Side-chain recognition between a minibinder and ribonuclease Z

The target is ribonuclease Z from Flavobacteriales, or possibly one domain of it: MKVDQKGHTTIIKDTQNNVEAFVGKITNEYHAFQGQNLILDMSHDKSLSNKDLVHFKELAKTHKKAKKSMIIVSDAVDFDKVPNYLNVVPSVLEAHDMIEMDEIERDLGF

The starting design is a minibinder of 78 residues: MKKYKILKILKITKPDGKKYLLYVLVPLGVDVKDKNYKFYVVSERAAKEGNLRPKKQIKIPSDKVKIEELGEIEVEVQ

This is the structural model for those sequences.
Amino acid sequence: MKVDQKGHTTIIKDTQNNVEAFVGKITNEYHAFQGQNLILDMSHDKSLSNKDLVHFKELAKTHKKAKKSMIIVSDAVDFDKVPNYLNVVPSVLEAHDMIEMDEIERDLGF
Amino acid sequence: MKKYKILKILKITKPDGKKYLLYVLVPLGVDVKDKNYKFYVVSERAAKEGNLRPKKQIKIPSDKVKIEELGEIEVEVQ
Repeated sequence: MKVDQKGHTTIIKDTQNNVEAFVGKITNEYHAFQGQNLILDMSHDKSLSNKDLVHFKELAKTHKKAKKSMIIVSDAVDFDKVPNYLNVVPSVLEAHDMIEMDEIERDLGF
Repeated sequence: MKKYKILKILKITKPDGKKYLLYVLVPLGVDVKDKNYKFYVVSERAAKEGNLRPKKQIKIPSDKVKIEELGEIEVEVQ
């Protein structure tokens, strides 16, 4: 997995096409990420399915409690079937746009 | 079914003077000052491209902020 930090946002890219291992590594190091907005880039895994998204469930719950954004990047899933506890977008550029809107919403008091 | 929506450009001003631009999809008959309605919002880039993904739903706290309608863009959804 590759880690890149841009301002208050950390981009973590899966490089091994293994969503369970990817989530496991992030979970084991979570204290380093808890204060950041997270872009979890799964774009290297062209076979990622909607079933695979369940692996993110507990990490998403934890990061929501930290009041920071967690956005998954994939163009391989059916966006209409993404669970409501996740935000999935097709590119890193769109992930940054989503984080901007999340920050506006948080600042407006929701 | 294809539906056309109005994408409104809203200027939001907080009491401390901080300002935001929001691009919101407004169904016919919905008031942008309805603080209980969840509006779909898009980024400026997405609005200019006609790309309504990603979409995020936001309640606008119209009882706590100033809302000015700056304009609107007609968009096709679907």

The starting design lies along the target helix that runs from L93 to L108. Binder residues I12, Y20, L22 and P61 cover a hydrophobic patch formed by the target's I104, L108 and F110. Polar groups meet the helix's acidic side chains: the binder's S43 and R45 engage D97, K56 pairs with D102 and E105, and K14, K18 and Y20 gather around D107. Throughout, residues numbered 79 or higher belong to the target and the rest to the binder.

Every structure and change in binding described here is a computational prediction, not an observation. Each mutant is made from the incumbent, the best design so far, and compared with it.

1. The first mutant is L22->F + V42->Q + Q57->Y. All three positions lie on strands: L22 rests against the target's I104, while V42 grazes M101 and Q57 grazes E105. As far as predicted binding goes, the combination is severely detrimental, and the starting design remains the incumbent. The mutant cannot be placed reliably on the target. A phenyl ring may crowd I104, but its effect cannot be separated from those of the other replacements.

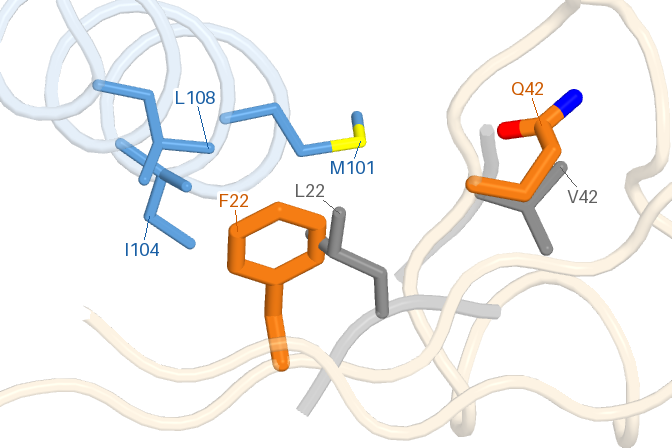
L22->F and V42->Q are laid onto the earlier design's pose near M101, I104 and L108, with old side chains gray, new ones orange and target residues blue. These views use one predicted model apiece and draw its polar contacts as dashes; the text counts only contacts that most of the models share.

2. In F39->Y + P54->T + K59->R, the outgoing F39 has no steady partner, loop residue P54 lies against the target's V89 and E94, and K59 brushes F110. The thing to know about this set is that it strengthens the predicted interaction, so it becomes the incumbent. T54 hydrogen-bonds to E94. R59 packs against E105 and F110 and holds E105 through a salt bridge and a backbone hydrogen bond, while K56 gives up its own bridge to that glutamate. Y39 still makes no lasting contact, so the new polar bonds are the likelier source of the gain, although no replacement is tested alone.

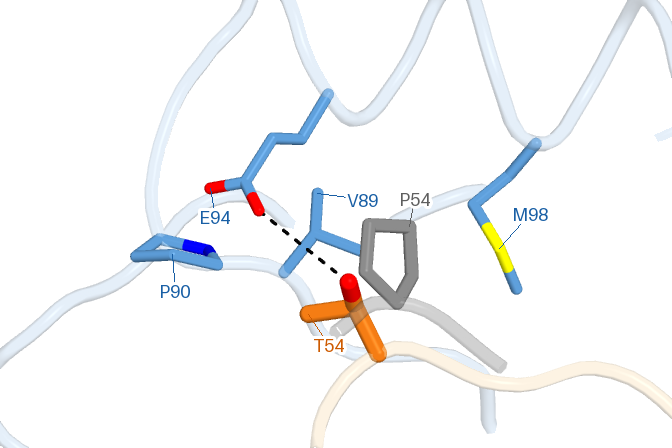
P54->T is shown with the target's V89, P90, E94 and M98.

3. I12->V + K56->I alters two strand residues. I12 touches the target's L108, and K56 lies across M98 and M101 to form a salt bridge with D102. The modelled affinity of this mutant trails far behind that of the incumbent, and it is set aside. No dependable bound arrangement emerges. Isoleucine cannot pair with a carboxylate, and valine has less reach toward L108, so either change could contribute.

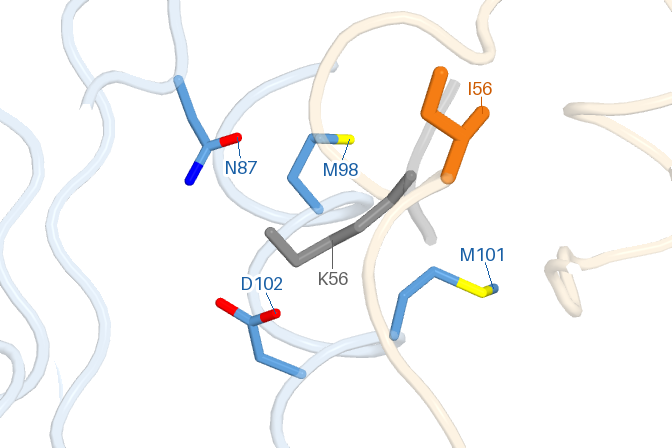
K56->I is laid onto the earlier design's pose beside the target's M98, M101 and D102.

4. Next is K14->A + Q57->S + R59->E. K14 bridges to the target's D107 and touches L108, Q57 skims E105, and R59 engages E105 and F110. Basically, the set pushes predicted binding sharply downward, and the incumbent stands. Neither A14 nor E59 keeps a steady contact, and S57 remains marginal. The binder's P15 now meets F110 and K56 regains E105, but this does not compensate. Removing two positive charges and adding a negative one probably suits so acidic a helix poorly.

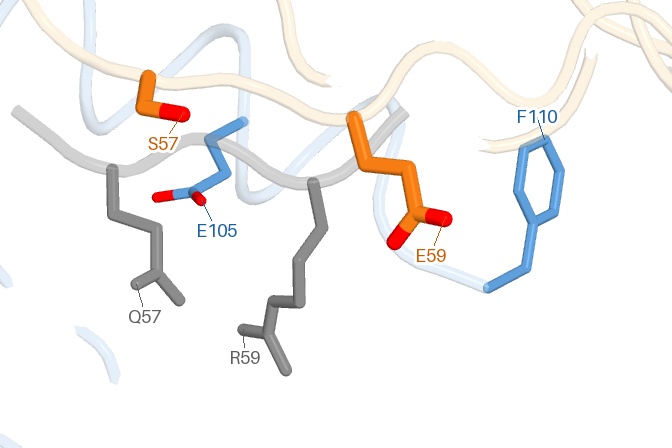
R59->E and Q57->S are shown with the target's E105 and F110.

5. In Y20->I + V42->I + K56->R, the outgoing tyrosine spans the target's I104, D107 and L108 and hydrogen-bonds to D107. V42 lightly touches M101, and K56 covers M98, M101 and D102. For binding to the target, these replacements are predicted to be very detrimental, and none is kept. I20 only grazes I104, and I42 adds nothing at M101. R56 retains the D102 bridge but leaves M98, and R59 loses its bonds to E105. Losing the broad tyrosine ring is a plausible cause, though not an isolated one.

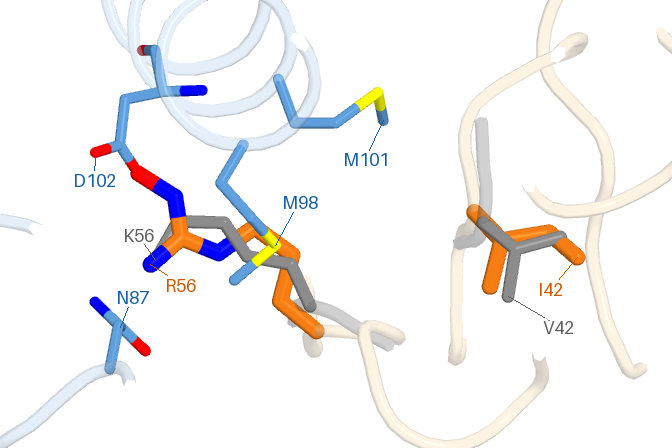
K56->R and V42->I appear beside the target's M98, M101 and D102.

6. R45->H changes a residue in the binder's helix that leans on the target's L93 and forms a salt bridge with D97. The main point about this replacement is that it weakens the computed interaction, so arginine stays. H45 still touches L93 and hydrogen-bonds to D97, but the salt bridge is gone. Elsewhere, R59 loses its bonds to E105, while K14 gains one to the backbone of D107. The aspartate appears to prefer a fully charged partner here over a shorter, mostly neutral histidine.

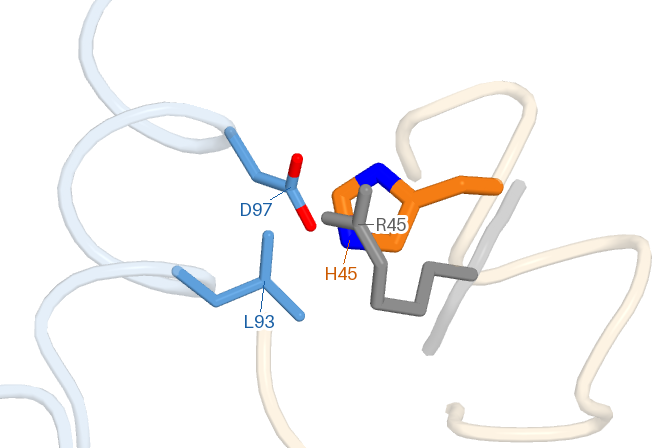
R45->H is shown with the target's L93 and D97.

7. R59->I replaces the strand residue that bonds to the target's E105 and packs against F110. The expected affinity conferred by isoleucine trails that of the incumbent, which is retained. I59 has no steady contact, and even the backbone hydrogen bond disappears. K56 picks up E105 and K14 bonds to the backbone of D107, without making up the loss. Despite the nearby phenyl ring, this position seems to favor a polar side chain able to engage E105.

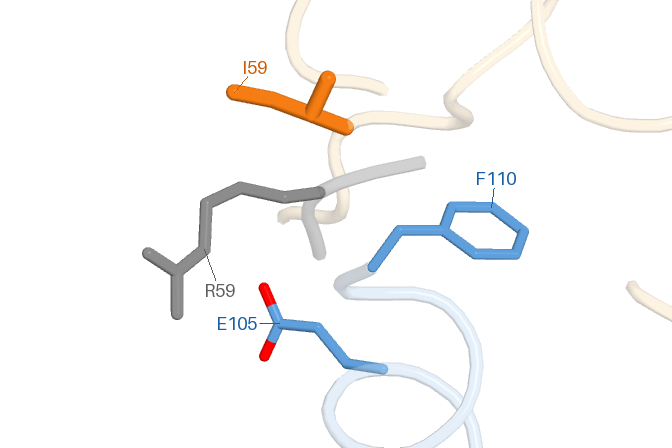
R59->I appears with the target's E105 and F110.

8. R53->W + K55->V + P61->L involves two loop residues and a strand proline. R53 brushes the target's F79 and P90, K55 brushes M98, and P61 sits against L108 and F110. In essence, the combination drives predicted binding far downward, and it is dropped. The mutant has no trustworthy placement, so contacts cannot explain the result. Lost positive charge and disturbed packing around the proline are both possibilities.

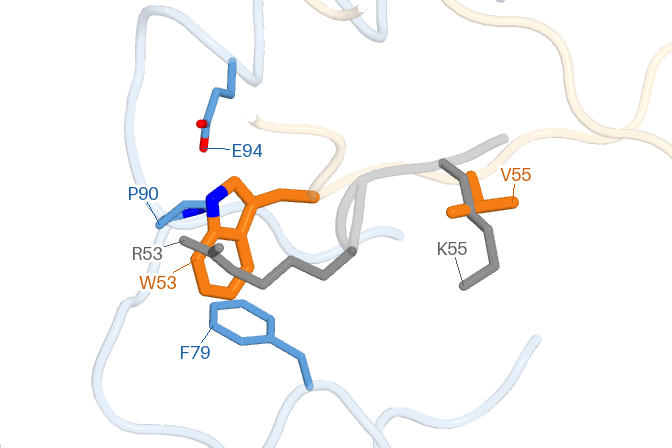
R53->W and K55->V are shown near the target's F79, P90 and E94.

9. N51->K replaces a loop asparagine that hydrogen-bonds to the target's E94. As far as binding goes, the replacement is predicted to be about neutral, and the incumbent is unchanged. K51 finds no steady partner. The original bond may be worth little, perhaps because T54 also serves E94, and a positive charge near an acid evidently need not form a salt bridge.

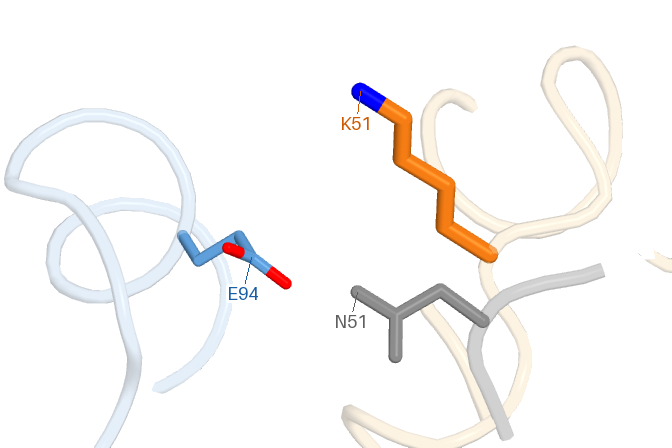
N51->K is shown with the target's E94.

10. N36->V alters a strand position that has no steady contact with the target. The thing to know about valine here is that it strengthens the modelled interaction, and it is carried forward. V36 packs against the target's F110, and K56 recovers its contact and salt bridge with E105. A small hydrophobic side chain probably complements the phenyl ring better than an amide does, extending the interface at its edge.

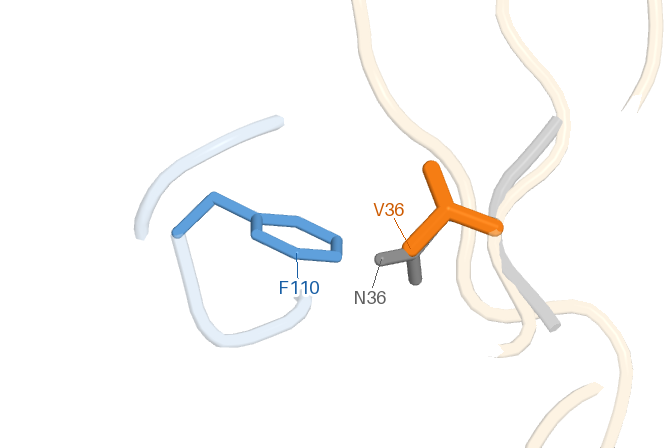
N36->V appears beside the target's F110.

11. A46->L enlarges a residue in the binder's helix that makes no lasting contact. The predicted affinity conferred by leucine exceeds that of the incumbent, and this mutant takes over. L46 packs against the target's D97, already held by S43 and R45. The longer side chain likely fills space that alanine leaves open, and it may shelter those polar bonds from water.

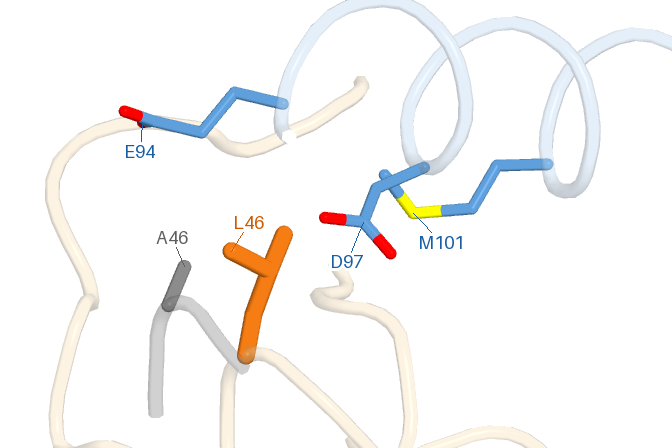
A46->L is shown with the target's E94, D97 and M101.

12. Y20->T + V42->I + K56->R returns to three strand positions. Y20 covers the target's I104, D107 and L108, V42 skims M101, and K56 now bridges to both D102 and E105. Basically, the set pushes computed binding downward, and it is not adopted. R56 keeps both bridges and I42 remains marginal, but T20 scarcely reaches I104. The binder's I12 loses L108, while I58 gains I104. With the bridges intact, suspicion again falls on the missing tyrosine, although this mutant and the fifth share their other two replacements.

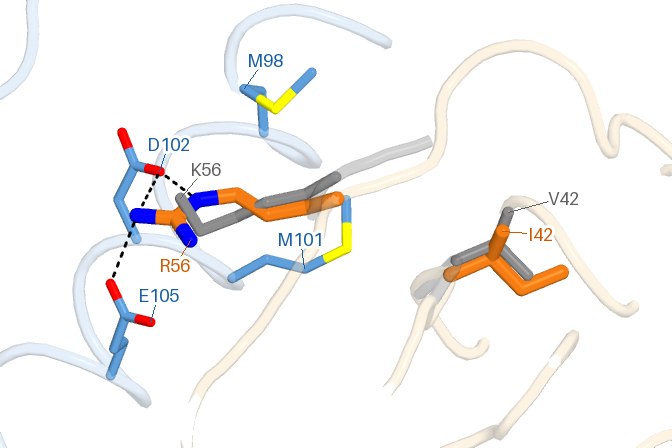
K56->R and V42->I are shown with the target's M98, M101, D102 and E105.

13. In Y20->F + R45->P + I60->F, the outgoing Y20 hydrogen-bonds to the target's D107 from the hydrophobic patch, R45 engages L93 and D97, and I60 grazes L108 and F110. Where predicted binding is concerned, the combination is highly detrimental, and the incumbent holds. No reliable complex is obtained. The replacements remove both a hydroxyl and a charge, and proline may distort the binder's helix, but the blame cannot be apportioned.

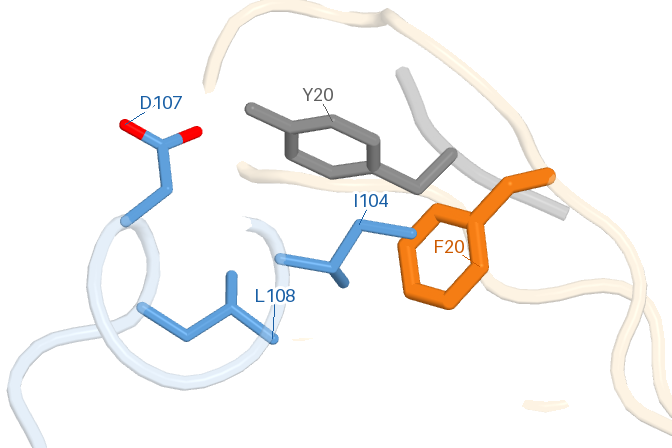
Y20->F appears with the target's I104, D107 and L108.

14. V36->G + Y39->F + T54->I revisits positions changed earlier. V36 touches the target's F110, Y39 has no steady partner, and T54 hydrogen-bonds to E94 and touches M98. What matters about this set is that it greatly weakens the predicted interaction, so it is discarded. G36 loses F110, F39 stays out of contact, and I54 lies against V89 and E94 without a hydrogen bond. Hydrogen bonds from S43 to D97 and from the R59 backbone to E105 also lapse. The decline plausibly reflects loosening at both ends of the site.

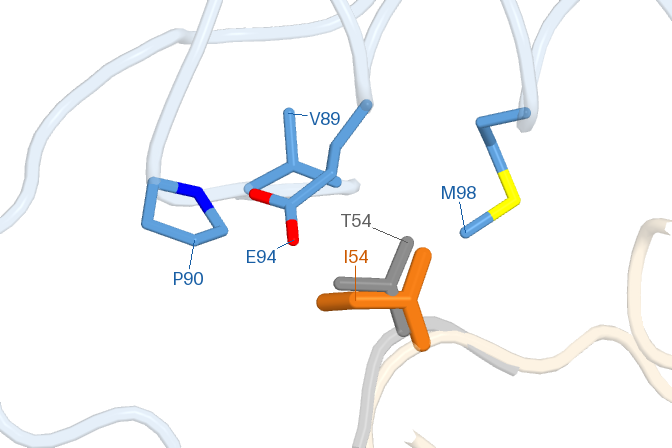
T54->I is shown with the target's V89, P90, E94 and M98.

15. S43->Y replaces a small loop residue that touches and hydrogen-bonds to the target's D97. The computed affinity conferred by tyrosine falls far short of the incumbent's, and serine stays. Y43 contacts D97, E100 and M101, with its hydrogen bond going to E100 instead. Although I58 gains M101, I12 loses L108, L46 loses D97, and K56 no longer packs against E105. The bulky ring probably shifts the binder, making local contacts at the expense of the overall fit.

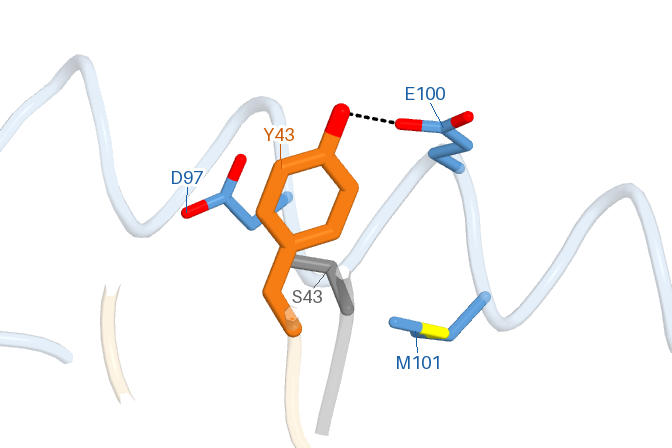
S43->Y appears beside the target's D97, E100 and M101.

16. S43->N + R59->N exchanges the serine bonded to the target's D97 and the arginine that engages E105 and F110. Put simply, the pair pushes predicted binding upward and becomes the incumbent. N43 hydrogen-bonds to both D97 and E100 and touches M101. N59 keeps the backbone bond to E105 and the contact with F110, trading the salt bridge for a hydrogen bond, and I60 settles against L108. Compact amides seem to satisfy these carboxylates without crowding them, though neither replacement can take sole credit.

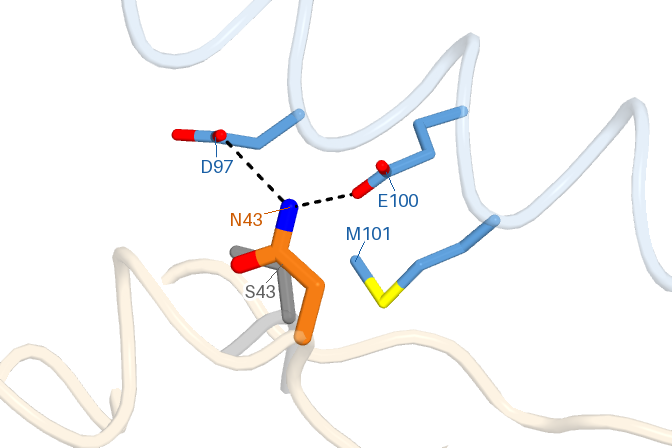
S43->N is shown with the target's D97, E100 and M101.

The best design overall carries N36->V + F39->Y + S43->N + A46->L + P54->T + K59->N. Its interface is modelled with confidence, and it is predicted to bind far better than the starting design.

Its sequence is: MKKYKILKILKITKPDGKKYLLYVLVPLGVDVKDKVYKYYVVNERLAKEGNLRTKKQINIPSDKVKIEELGEIEVEVQ

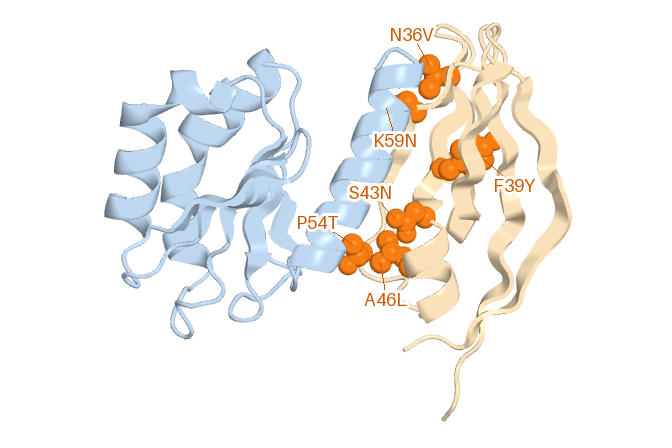
The whole final complex is shown with the target pale blue, the binder pale orange and the side chains that differ from the start as orange spheres.

The predictions favor a binder that partners the acids along the target helix while covering the hydrophobic patch at its end. Positive side chains suit binder positions 14, 45 and 56, facing D107, D97 and the D102 and E105 pair respectively. Compact hydrogen-bond donors suit position 43 at D97 and E100, position 54 at E94, and position 59 at E105, where a charge appears dispensable. Y20, supported by I12, L22, V36, I60 and P61, covers the target's I104, L108 and F110, and leucine at 46 adds packing against D97.

Single replacements argue against a bulky ring at 43, histidine at 45 and a hydrophobic side chain such as isoleucine at 59. Combined replacements argue, less directly, against giving up Y20, stripping positive charge from the binding face, or placing an acid opposite the target's E105.